Side-chain chemistry of a minibinder against a MarR family regulator

The target was a MarR family transcriptional regulator from Eubacteriales: MSPQKVTVAKFISILQRNTKRYFDTALEEDPIGSGQHFFLLRIYENEGITMYDLARQGNFDKGTVTKAVQKMAELGYIRMETDTRDRRIRHLYVTEEAMPFIRKIYRLRNDWQEKLFAGFSPEEAERCYRQLERMAENSCEALK

The starting design was a 71-residue minibinder: SNYSAAWVAAMTPQQRLYFGKAEVLADIGDEEGYREAMALVERLAASSSPREQRELVRELDRVIKRYLIPF

The two are predicted to dock like this:
């Protein structure tokens, strides 16, 4: 066996790819595509969010956000409310029509997390979570 | 759900929204949050007072935000 080399990049890549694959497969038959469900969740978690802030949070171009929002509005998943002080600003809210889909997404997150932590003790899982959180914070800080 | 489809269908769209939000708490395994939120949804659905309804909605928003773990 070769001397141990410690690198996280391989495992981060595997986790990202398989997480994406898990959600893509589970949502294959749903009306909005993979990736667009993130915009719906951002709105759900931050109701009243503007089109501008939604785009800025994810560093998406305005056109991409507009297309996703238009699709979700067409499906009845969100409603848009024009700002009372500035007609160029739109505030976004989820509808009750979206709730079965949002519930499915949260169930998928929990199911996937259970699979990822298979064989962990509760203490091991908590420690791993904190270490992953710290690495994510370090990555954001390094790219400022 | 422990709630009949007929009861849910009789709700207003706002009430069904908060019913769904309370159900998300069960989906993420937060039984305490689910019970607290759903008790408020039941009161909201039973209320005929617009003032009481607005107060219950504000409380629901607060409870749901307290328990929700962002994606």
């Amino acid at each position: 066996m070769s001397p141990q080399k410690v690198t996280v990049a391989k495992f981060i890549s595997i986790l990202q790819r398989n997480t994406k694959r898990y959600f893509d497969t589970a949502l294959e038959e749903d009306p909005i595509g993979s990736g667009q469900h993130f915009f719906l969740l951002r709105i759900y978690e931050n109701e009243g969010i503007t089109m501008y802030d939604l785009a800025r949070q994810g560093n998406f171009d305005k056109g991409t956000v507009t297309k996703a929002v238009q699709k979700m509005a067409e499906l009845g998943y969100i409603r848009m409310e024009t700002d009372t002080r500035d007609r160029r600003i739109r505030h976004l809210y989820v509808t009750e029509e979206a709730m079965p889909f949002i519930r499915k997404i949260y169930r998928l997150r929990n199911d996937w997390q259970e699979k990822l932590f298979a064989g962990f003790s509760p203490e091991e899982a908590e420690r791993c979570y904190r270490q992953l959180e710290r690495m994510a914070e370090n990555s954001c800080e390094a790219l400022k | 759900s422990n709630y009949s489809a007929a009861w849910v269908a009789a709700m207003t769209p706002q009430q069904r929204l908060y019913f769904g939000k309370a159900e998300v708490l069960a989906d993420i395994g937060d039984e305490e949050g689910y019970r607290e939120a759903m008790a408020l949804v039941e009161r909201l659905a039973a209320s005929s007072s617009p003032r009481e309804q607005r107060e219950l909605v504000r409380e629901l928003d607060r409870v749901i935000k307290r328990y929700l773990i962002p994606f």

The site lay mostly on target helices, where Y44, M99 and Y106 offered greasy surface among the acidic E45, E47 and E96 and the basic R103, R107 and R109. The binder met it with its second helix, from R16 to I28, and its terminal loop, from L68 to F71. Every structure and binding outcome here was a computed prediction, not a measurement. Each candidate was compared with the baseline, the best design up to that point.

Incorporating I28V+I69L was predicted to reduce affinity. On the binder's second helix, V28 still lay against target Y106 but lacked the backbone hydrogen bond that I28 made to target N110. In the terminal loop, L69 rested against target E45 and gave up a backbone hydrogen bond to target R109. Either loss might have mattered, and the starting design remained the baseline.

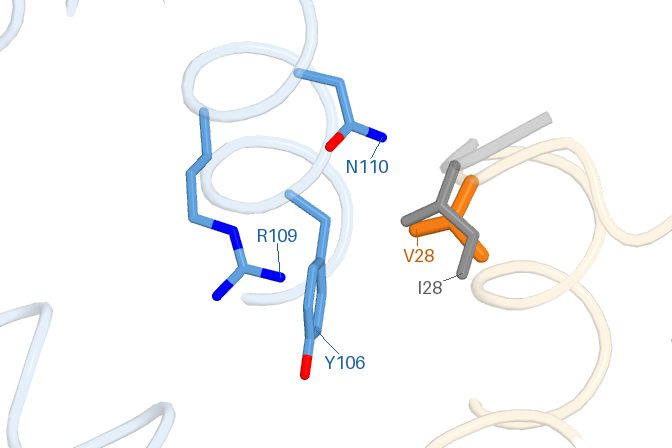
I28V near target Y106, R109 and N110, with the old side chain gray, the new one orange and target residues blue. These views use one predicted model apiece and draw its polar contacts as dashes; some don't hold up in repeat predictions, and the text doesn't count them.

After P13A+E23Q, the binder was expected to hold the target more tightly than the baseline did. Binder position 13 only grazed target E96, whether as proline or alanine. Further along the second helix, Q23 stayed against target R103, trading a salt bridge for a neutral hydrogen bond. The contacts did not reveal which substitution helped, and both were carried forward.

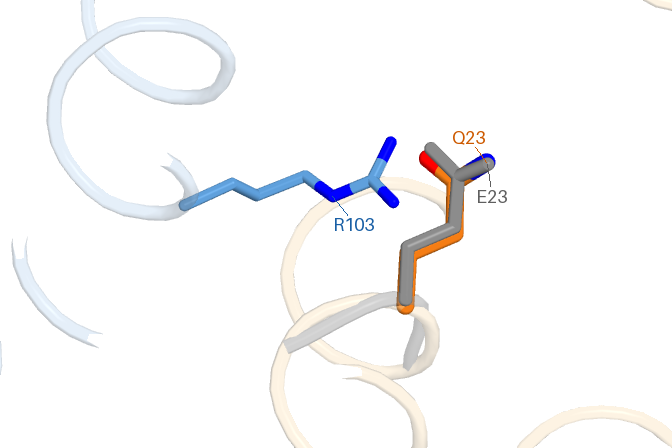
E23Q beside target R103.

The sequence containing A13E+G20D bound far more loosely in the prediction, with no reliable placement on the target. In the baseline, binder A13 skimmed target E96, and G20 skimmed target M99 and R103. Glutamate may have been repelled by E96, or aspartate may have crowded a space suited to glycine. Neither was kept.

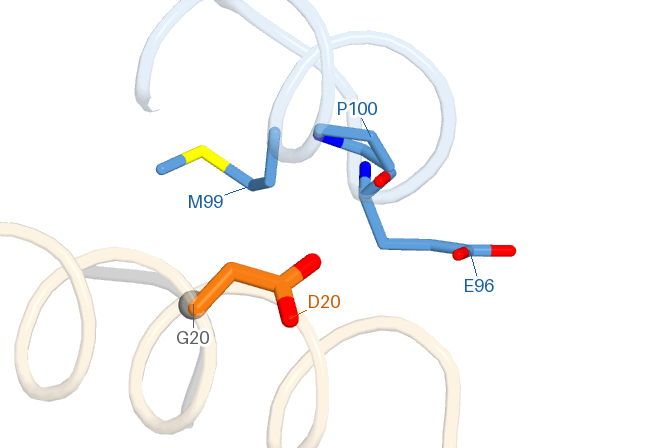
G20D laid onto the earlier design's pose, near target E96, M99 and P100.

With Y67F in place, the binder was predicted to underperform the baseline. This residue, on the binder's fourth helix, had no consistent contact with the target before or after losing its hydroxyl. The contacts left the result unexplained, and the tyrosine stayed.

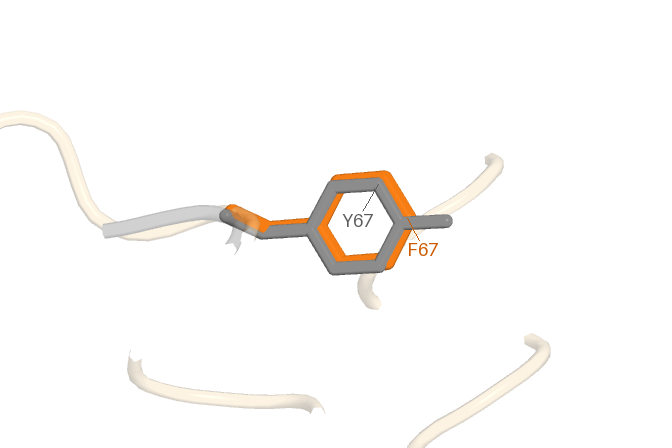
Y67F, with no target residue close enough to be drawn.

In terms of predicted binding, D27N+I69L was a large step backward, and the complex could not be modeled with confidence. Binder D27 had formed salt bridges with target R103 and R107, which a neutral asparagine could not reproduce. That was a plausible cause, but I69L had also appeared in an earlier weakened candidate and could have shared the blame.

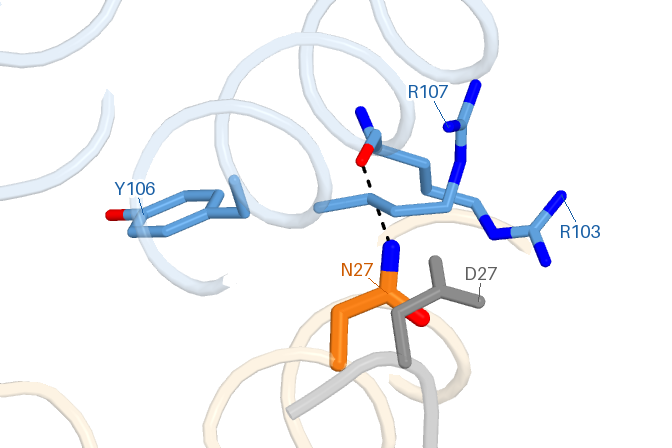
D27N among target R103, Y106 and R107.

When L68W was modeled, the complex was strongly destabilized. In the binder's terminal loop, L68 had nestled against target Y44 and Y106. Tryptophan kept Y44 but touched target E45 in place of Y106, suggesting that the large ring did not fit where leucine had. An added contact between binder R16 and target E96 did not make up for it.

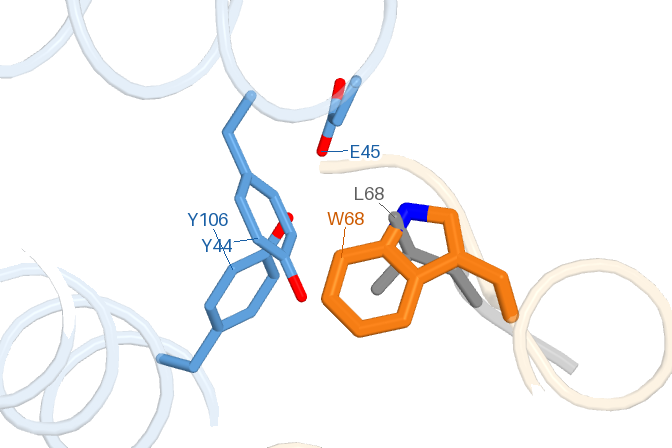
L68W near target Y44, E45 and Y106.

Incorporating K21E+F71G was predicted to reduce affinity sharply, leaving no dependable binding pose. Binder K21 had lain along target Y44 and M99 and formed a salt bridge with target E47, so glutamate turned an attraction into a likely repulsion. Glycine removed the binder's terminal ring, which had been lodged among target F23, L41, I105, Y106 and R109. Either change could have been enough.

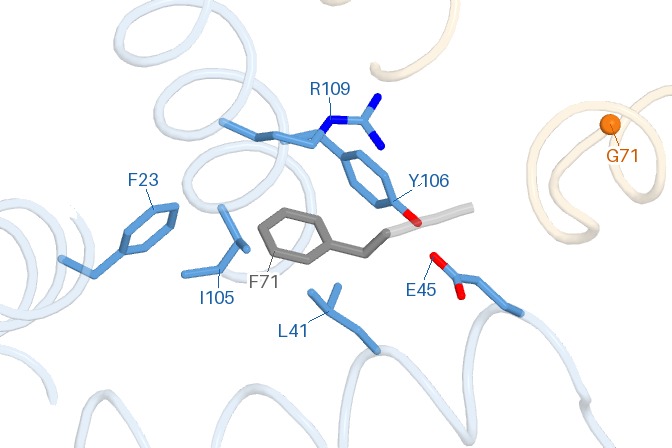
F71G laid onto the earlier design's pose, among target F23, L41, E45, I105, Y106 and R109.

After K21V+D27W, the binder was expected to hold on far more loosely than the baseline, and its position became uncertain. Valine could not replace the salt bridge to target E47, and tryptophan put an uncharged, bulky ring where aspartate had paired with target R103 and R107. Both changes removed complementary charge from the second helix, and neither was retained.

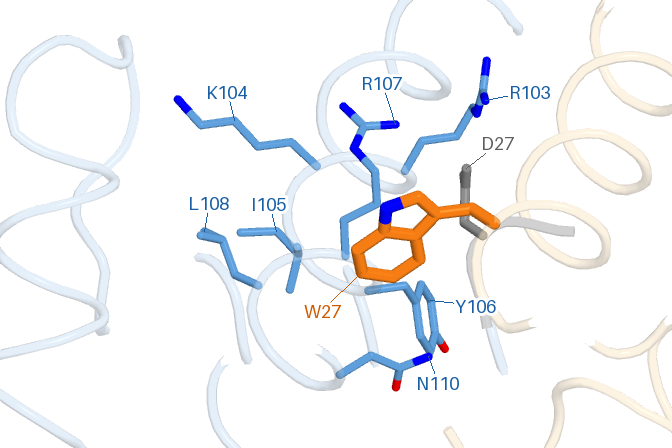
D27W laid onto the earlier design's pose, near target R103, Y106, R107 and N110.

The sequence containing I28Q was predicted to bind much more tightly. In the baseline, binder I28 simply leaned on target Y106, whereas glutamine made a hydrogen bond to target R109. Around it, binder D27 gained contact with target Y106, binder I69 with target R109, and binder P70 with target E45. The amide seemed to suit this polar edge, perhaps by steadying the arginine that the terminal loop also held. This candidate became the baseline, now carrying P13A+E23Q+I28Q.

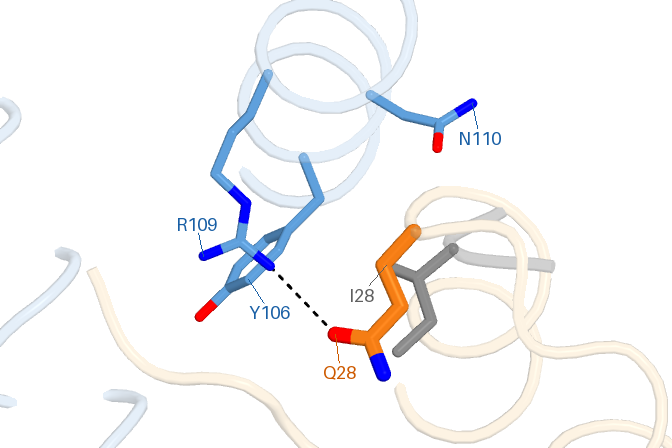
I28Q beside target Y106, R109 and N110.

With D27E in place, the binder underperformed the new baseline in the prediction. Glutamate preserved the salt bridges to target R103 and R107 and the contact with target Y106, so no lost interaction accounted for the drop. The longer, more flexible side chain may have paid more to reach the same partners. Aspartate stayed.

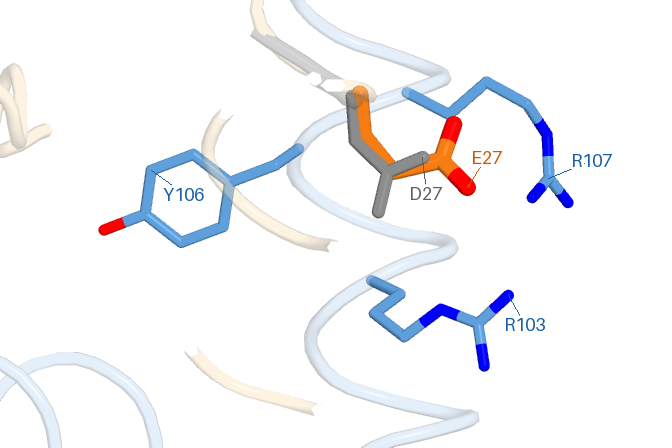
D27E among target R103, Y106 and R107.

For predicted binding, L17R+L68E was a major step backward. Binder L17 had touched target E96 and M99. Arginine kept M99 and formed a salt bridge with target E47, but also came near the like charge of target R79. In the binder's loop, E68 hydrogen-bonded to target Y44 but lost leucine's contact with target Y106. Binder K21, D27 and P70 also slipped from target M99, Y106 and E45, respectively. The new polar bonds apparently did not repay the lost packing and possible repulsion, though the two substitutions could not be judged separately.

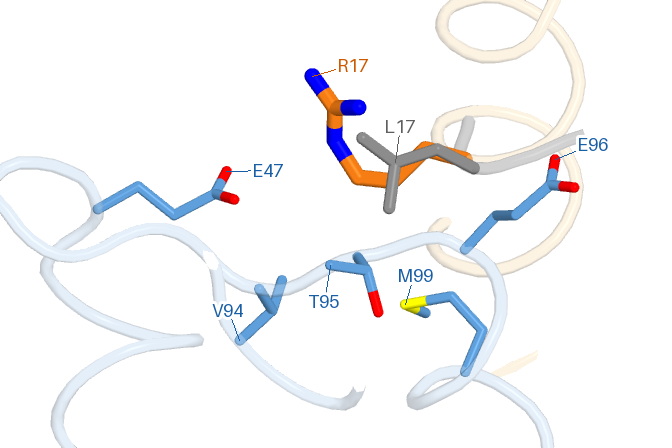
L17R near target E47, V94, T95, E96 and M99.

When K21V+D27Q was modeled, the complex was severely destabilized and no convincing arrangement emerged. Glutamine at binder position 27 could in principle hydrogen-bond to target R103 and R107, but it brought no negative charge. With valine also giving up the salt bridge to target E47, the result could not be assigned to either position.

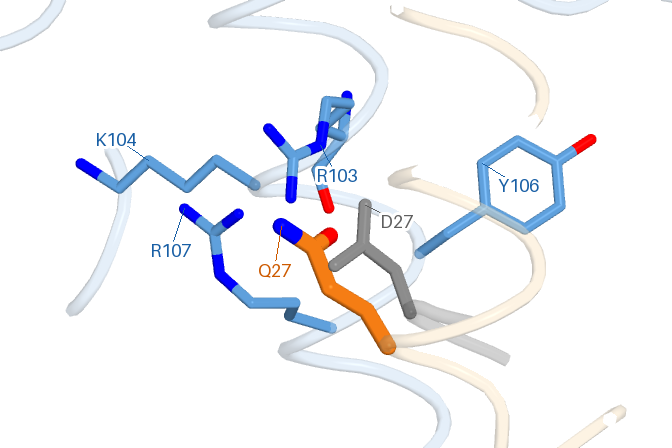
D27Q laid onto the earlier design's pose, near target R103, K104, Y106 and R107.

Incorporating L17V was predicted to leave affinity about the same. The shorter binder side chain kept target E96 and exchanged target M99 for T95, while binder K21 also lost touch with M99. This part of the interface evidently had some tolerance for a smaller hydrophobic residue. With no clear gain, the baseline kept leucine.

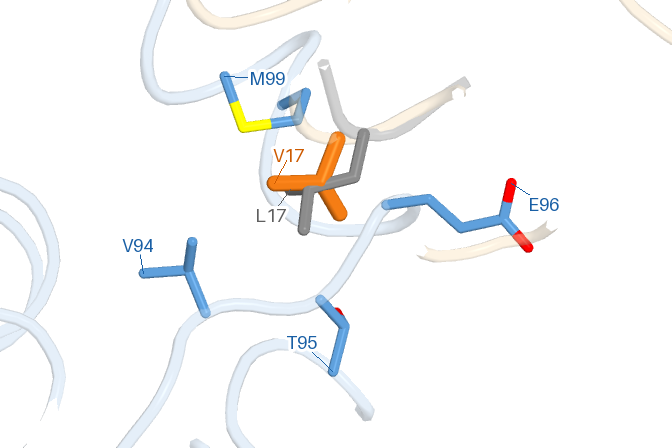
L17V near target V94, T95, E96 and M99.

After K21L, the binder's expected grip was far looser than the baseline's, with no trustworthy pose. Here the binder's lysine was changed on its own. Leucine could offer hydrocarbon to target Y44 and M99, but had neither the reach nor the charge to pair with target E47. A need for that long, positive side chain would also fit the paired candidates carrying valine or glutamate here.

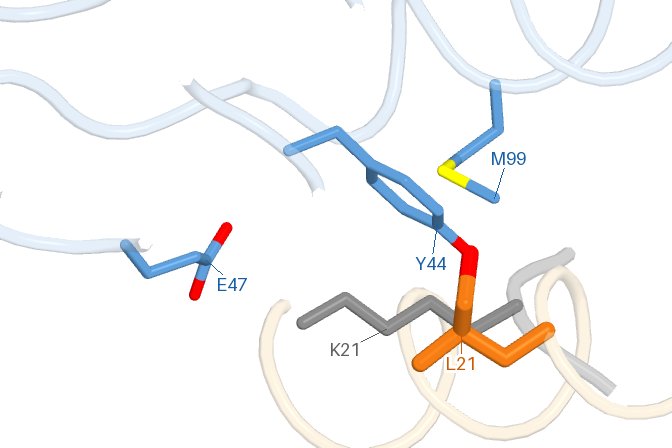
K21L near target Y44, E47 and M99.

The sequence containing F71L bound much more loosely in the model. At the binder's terminus, leucine touched the same target residues as phenylalanine, namely L41, I105, Y106 and R109, and kept the backbone hydrogen bond to target E45. The list of partners therefore did not explain the loss. A broad, flat ring probably filled this pocket better, a reading consistent with the earlier glycine candidate.

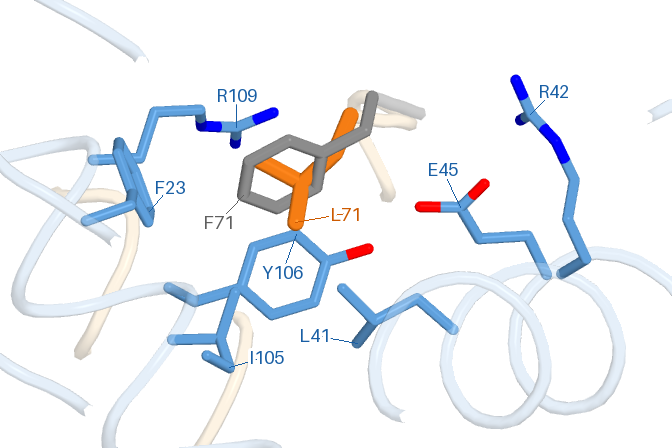
F71L among target F23, L41, R42, E45, I105, Y106 and R109.

With K21E+D27F in place, the binder was predicted to fall far short of the baseline and could not be docked with confidence. Glutamate would have faced the like charge of target E47, and phenylalanine could form no salt bridge with target R103 or R107. Given the effect of replacing binder K21 alone, the result said little about the ring itself.

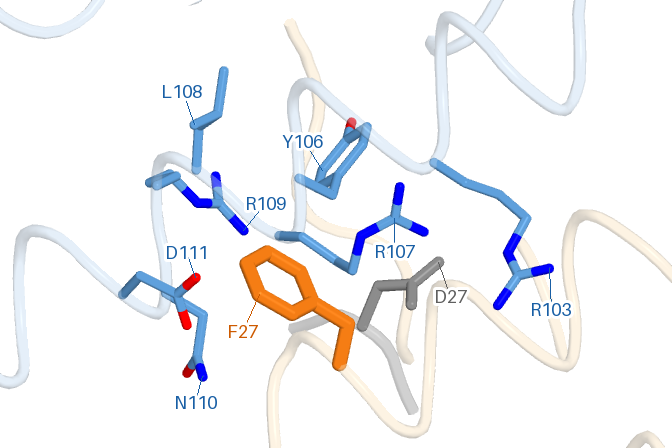
D27F laid onto the earlier design's pose, near target R103, Y106, R107 and N110.

In terms of expected binding, K21E+V24E was a large setback, with no well-defined complex. Binder V24 had sat in the middle of the interface against target Y44, R103 and Y106. Glutamate there risked burying a charge between the tyrosines, even with an arginine nearby. The accompanying charge reversal opposite target E47, however, might have sufficed by itself.

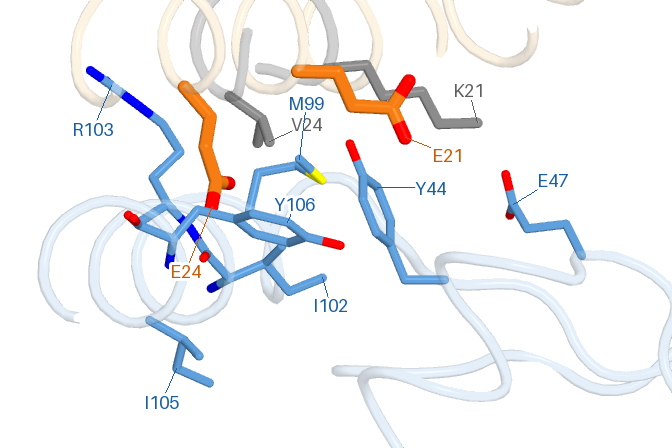
K21E+V24E laid onto the earlier design's pose, near target Y44, E47, M99, R103 and Y106.

When R16F was modeled, the complex was greatly destabilized and its geometry became unreliable. Near the start of the binder's second helix, R16 had rested against target E96 and formed a salt bridge with it. Phenylalanine supplied bulk without charge, which suggested that this acidic spot needed a positive partner.

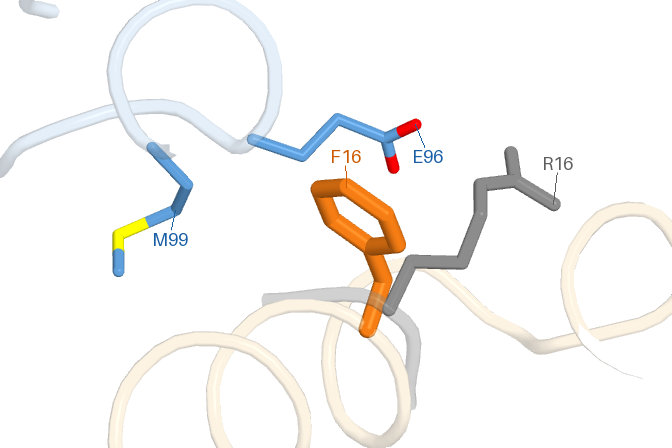
R16F near target E96 and M99.

The best design overall carried P13A+E23Q+I28Q. It had a confidently modeled interface and was predicted to bind far better than the starting design.

Its sequence was: SNYSAAWVAAMTAQQRLYFGKAQVLADQGDEEGYREAMALVERLAASSSPREQRELVRELDRVIKRYLIPF

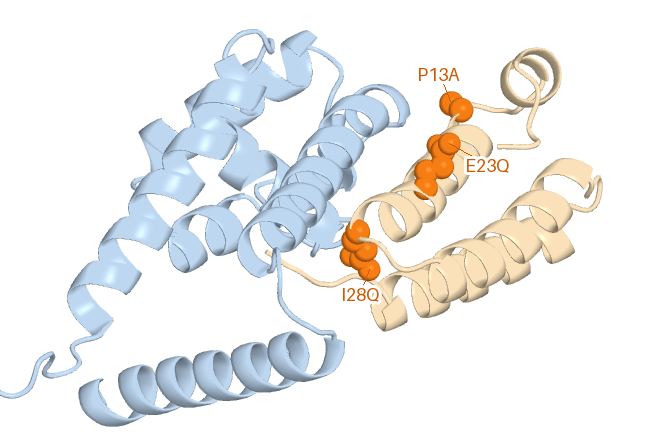
The whole final complex, with the target pale blue, the binder pale orange and the side chains that differ from the start as orange spheres.

Taken together, the predictions favored a binder helix that matched the target's charges. That meant long, positive side chains at binder positions 16 and 21, facing target E96 and E47, and aspartate in preference to glutamate at 27, facing target R103 and R107. Glutamine at binder position 28, hydrogen-bonded to target R109, gave the clearest predicted gain. Binder A13 and Q23 were favored as a pair, without separate evidence for either.

Among the nonpolar contacts, the predictions favored phenylalanine at binder position 71, in the pocket of target L41, I105, Y106 and R109, and leucine at 68, against target Y44 and Y106. Binder V24 met those same tyrosines, while position 17 accepted leucine or valine. The best design also kept the backbone hydrogen bonds from the binder's terminal loop to target E45 and R109.

The changes to avoid, by these predictions, were hydrophobic replacements for binder R16 or K21, a smaller residue at 71, tryptophan at 68 and loss of the hydroxyl at 67. Removing the charge at binder position 27, placing acids at 13, 20, 24 or 68, and using arginine at 17 or leucine at 69 also looked unfavorable, but that evidence came only from paired substitutions.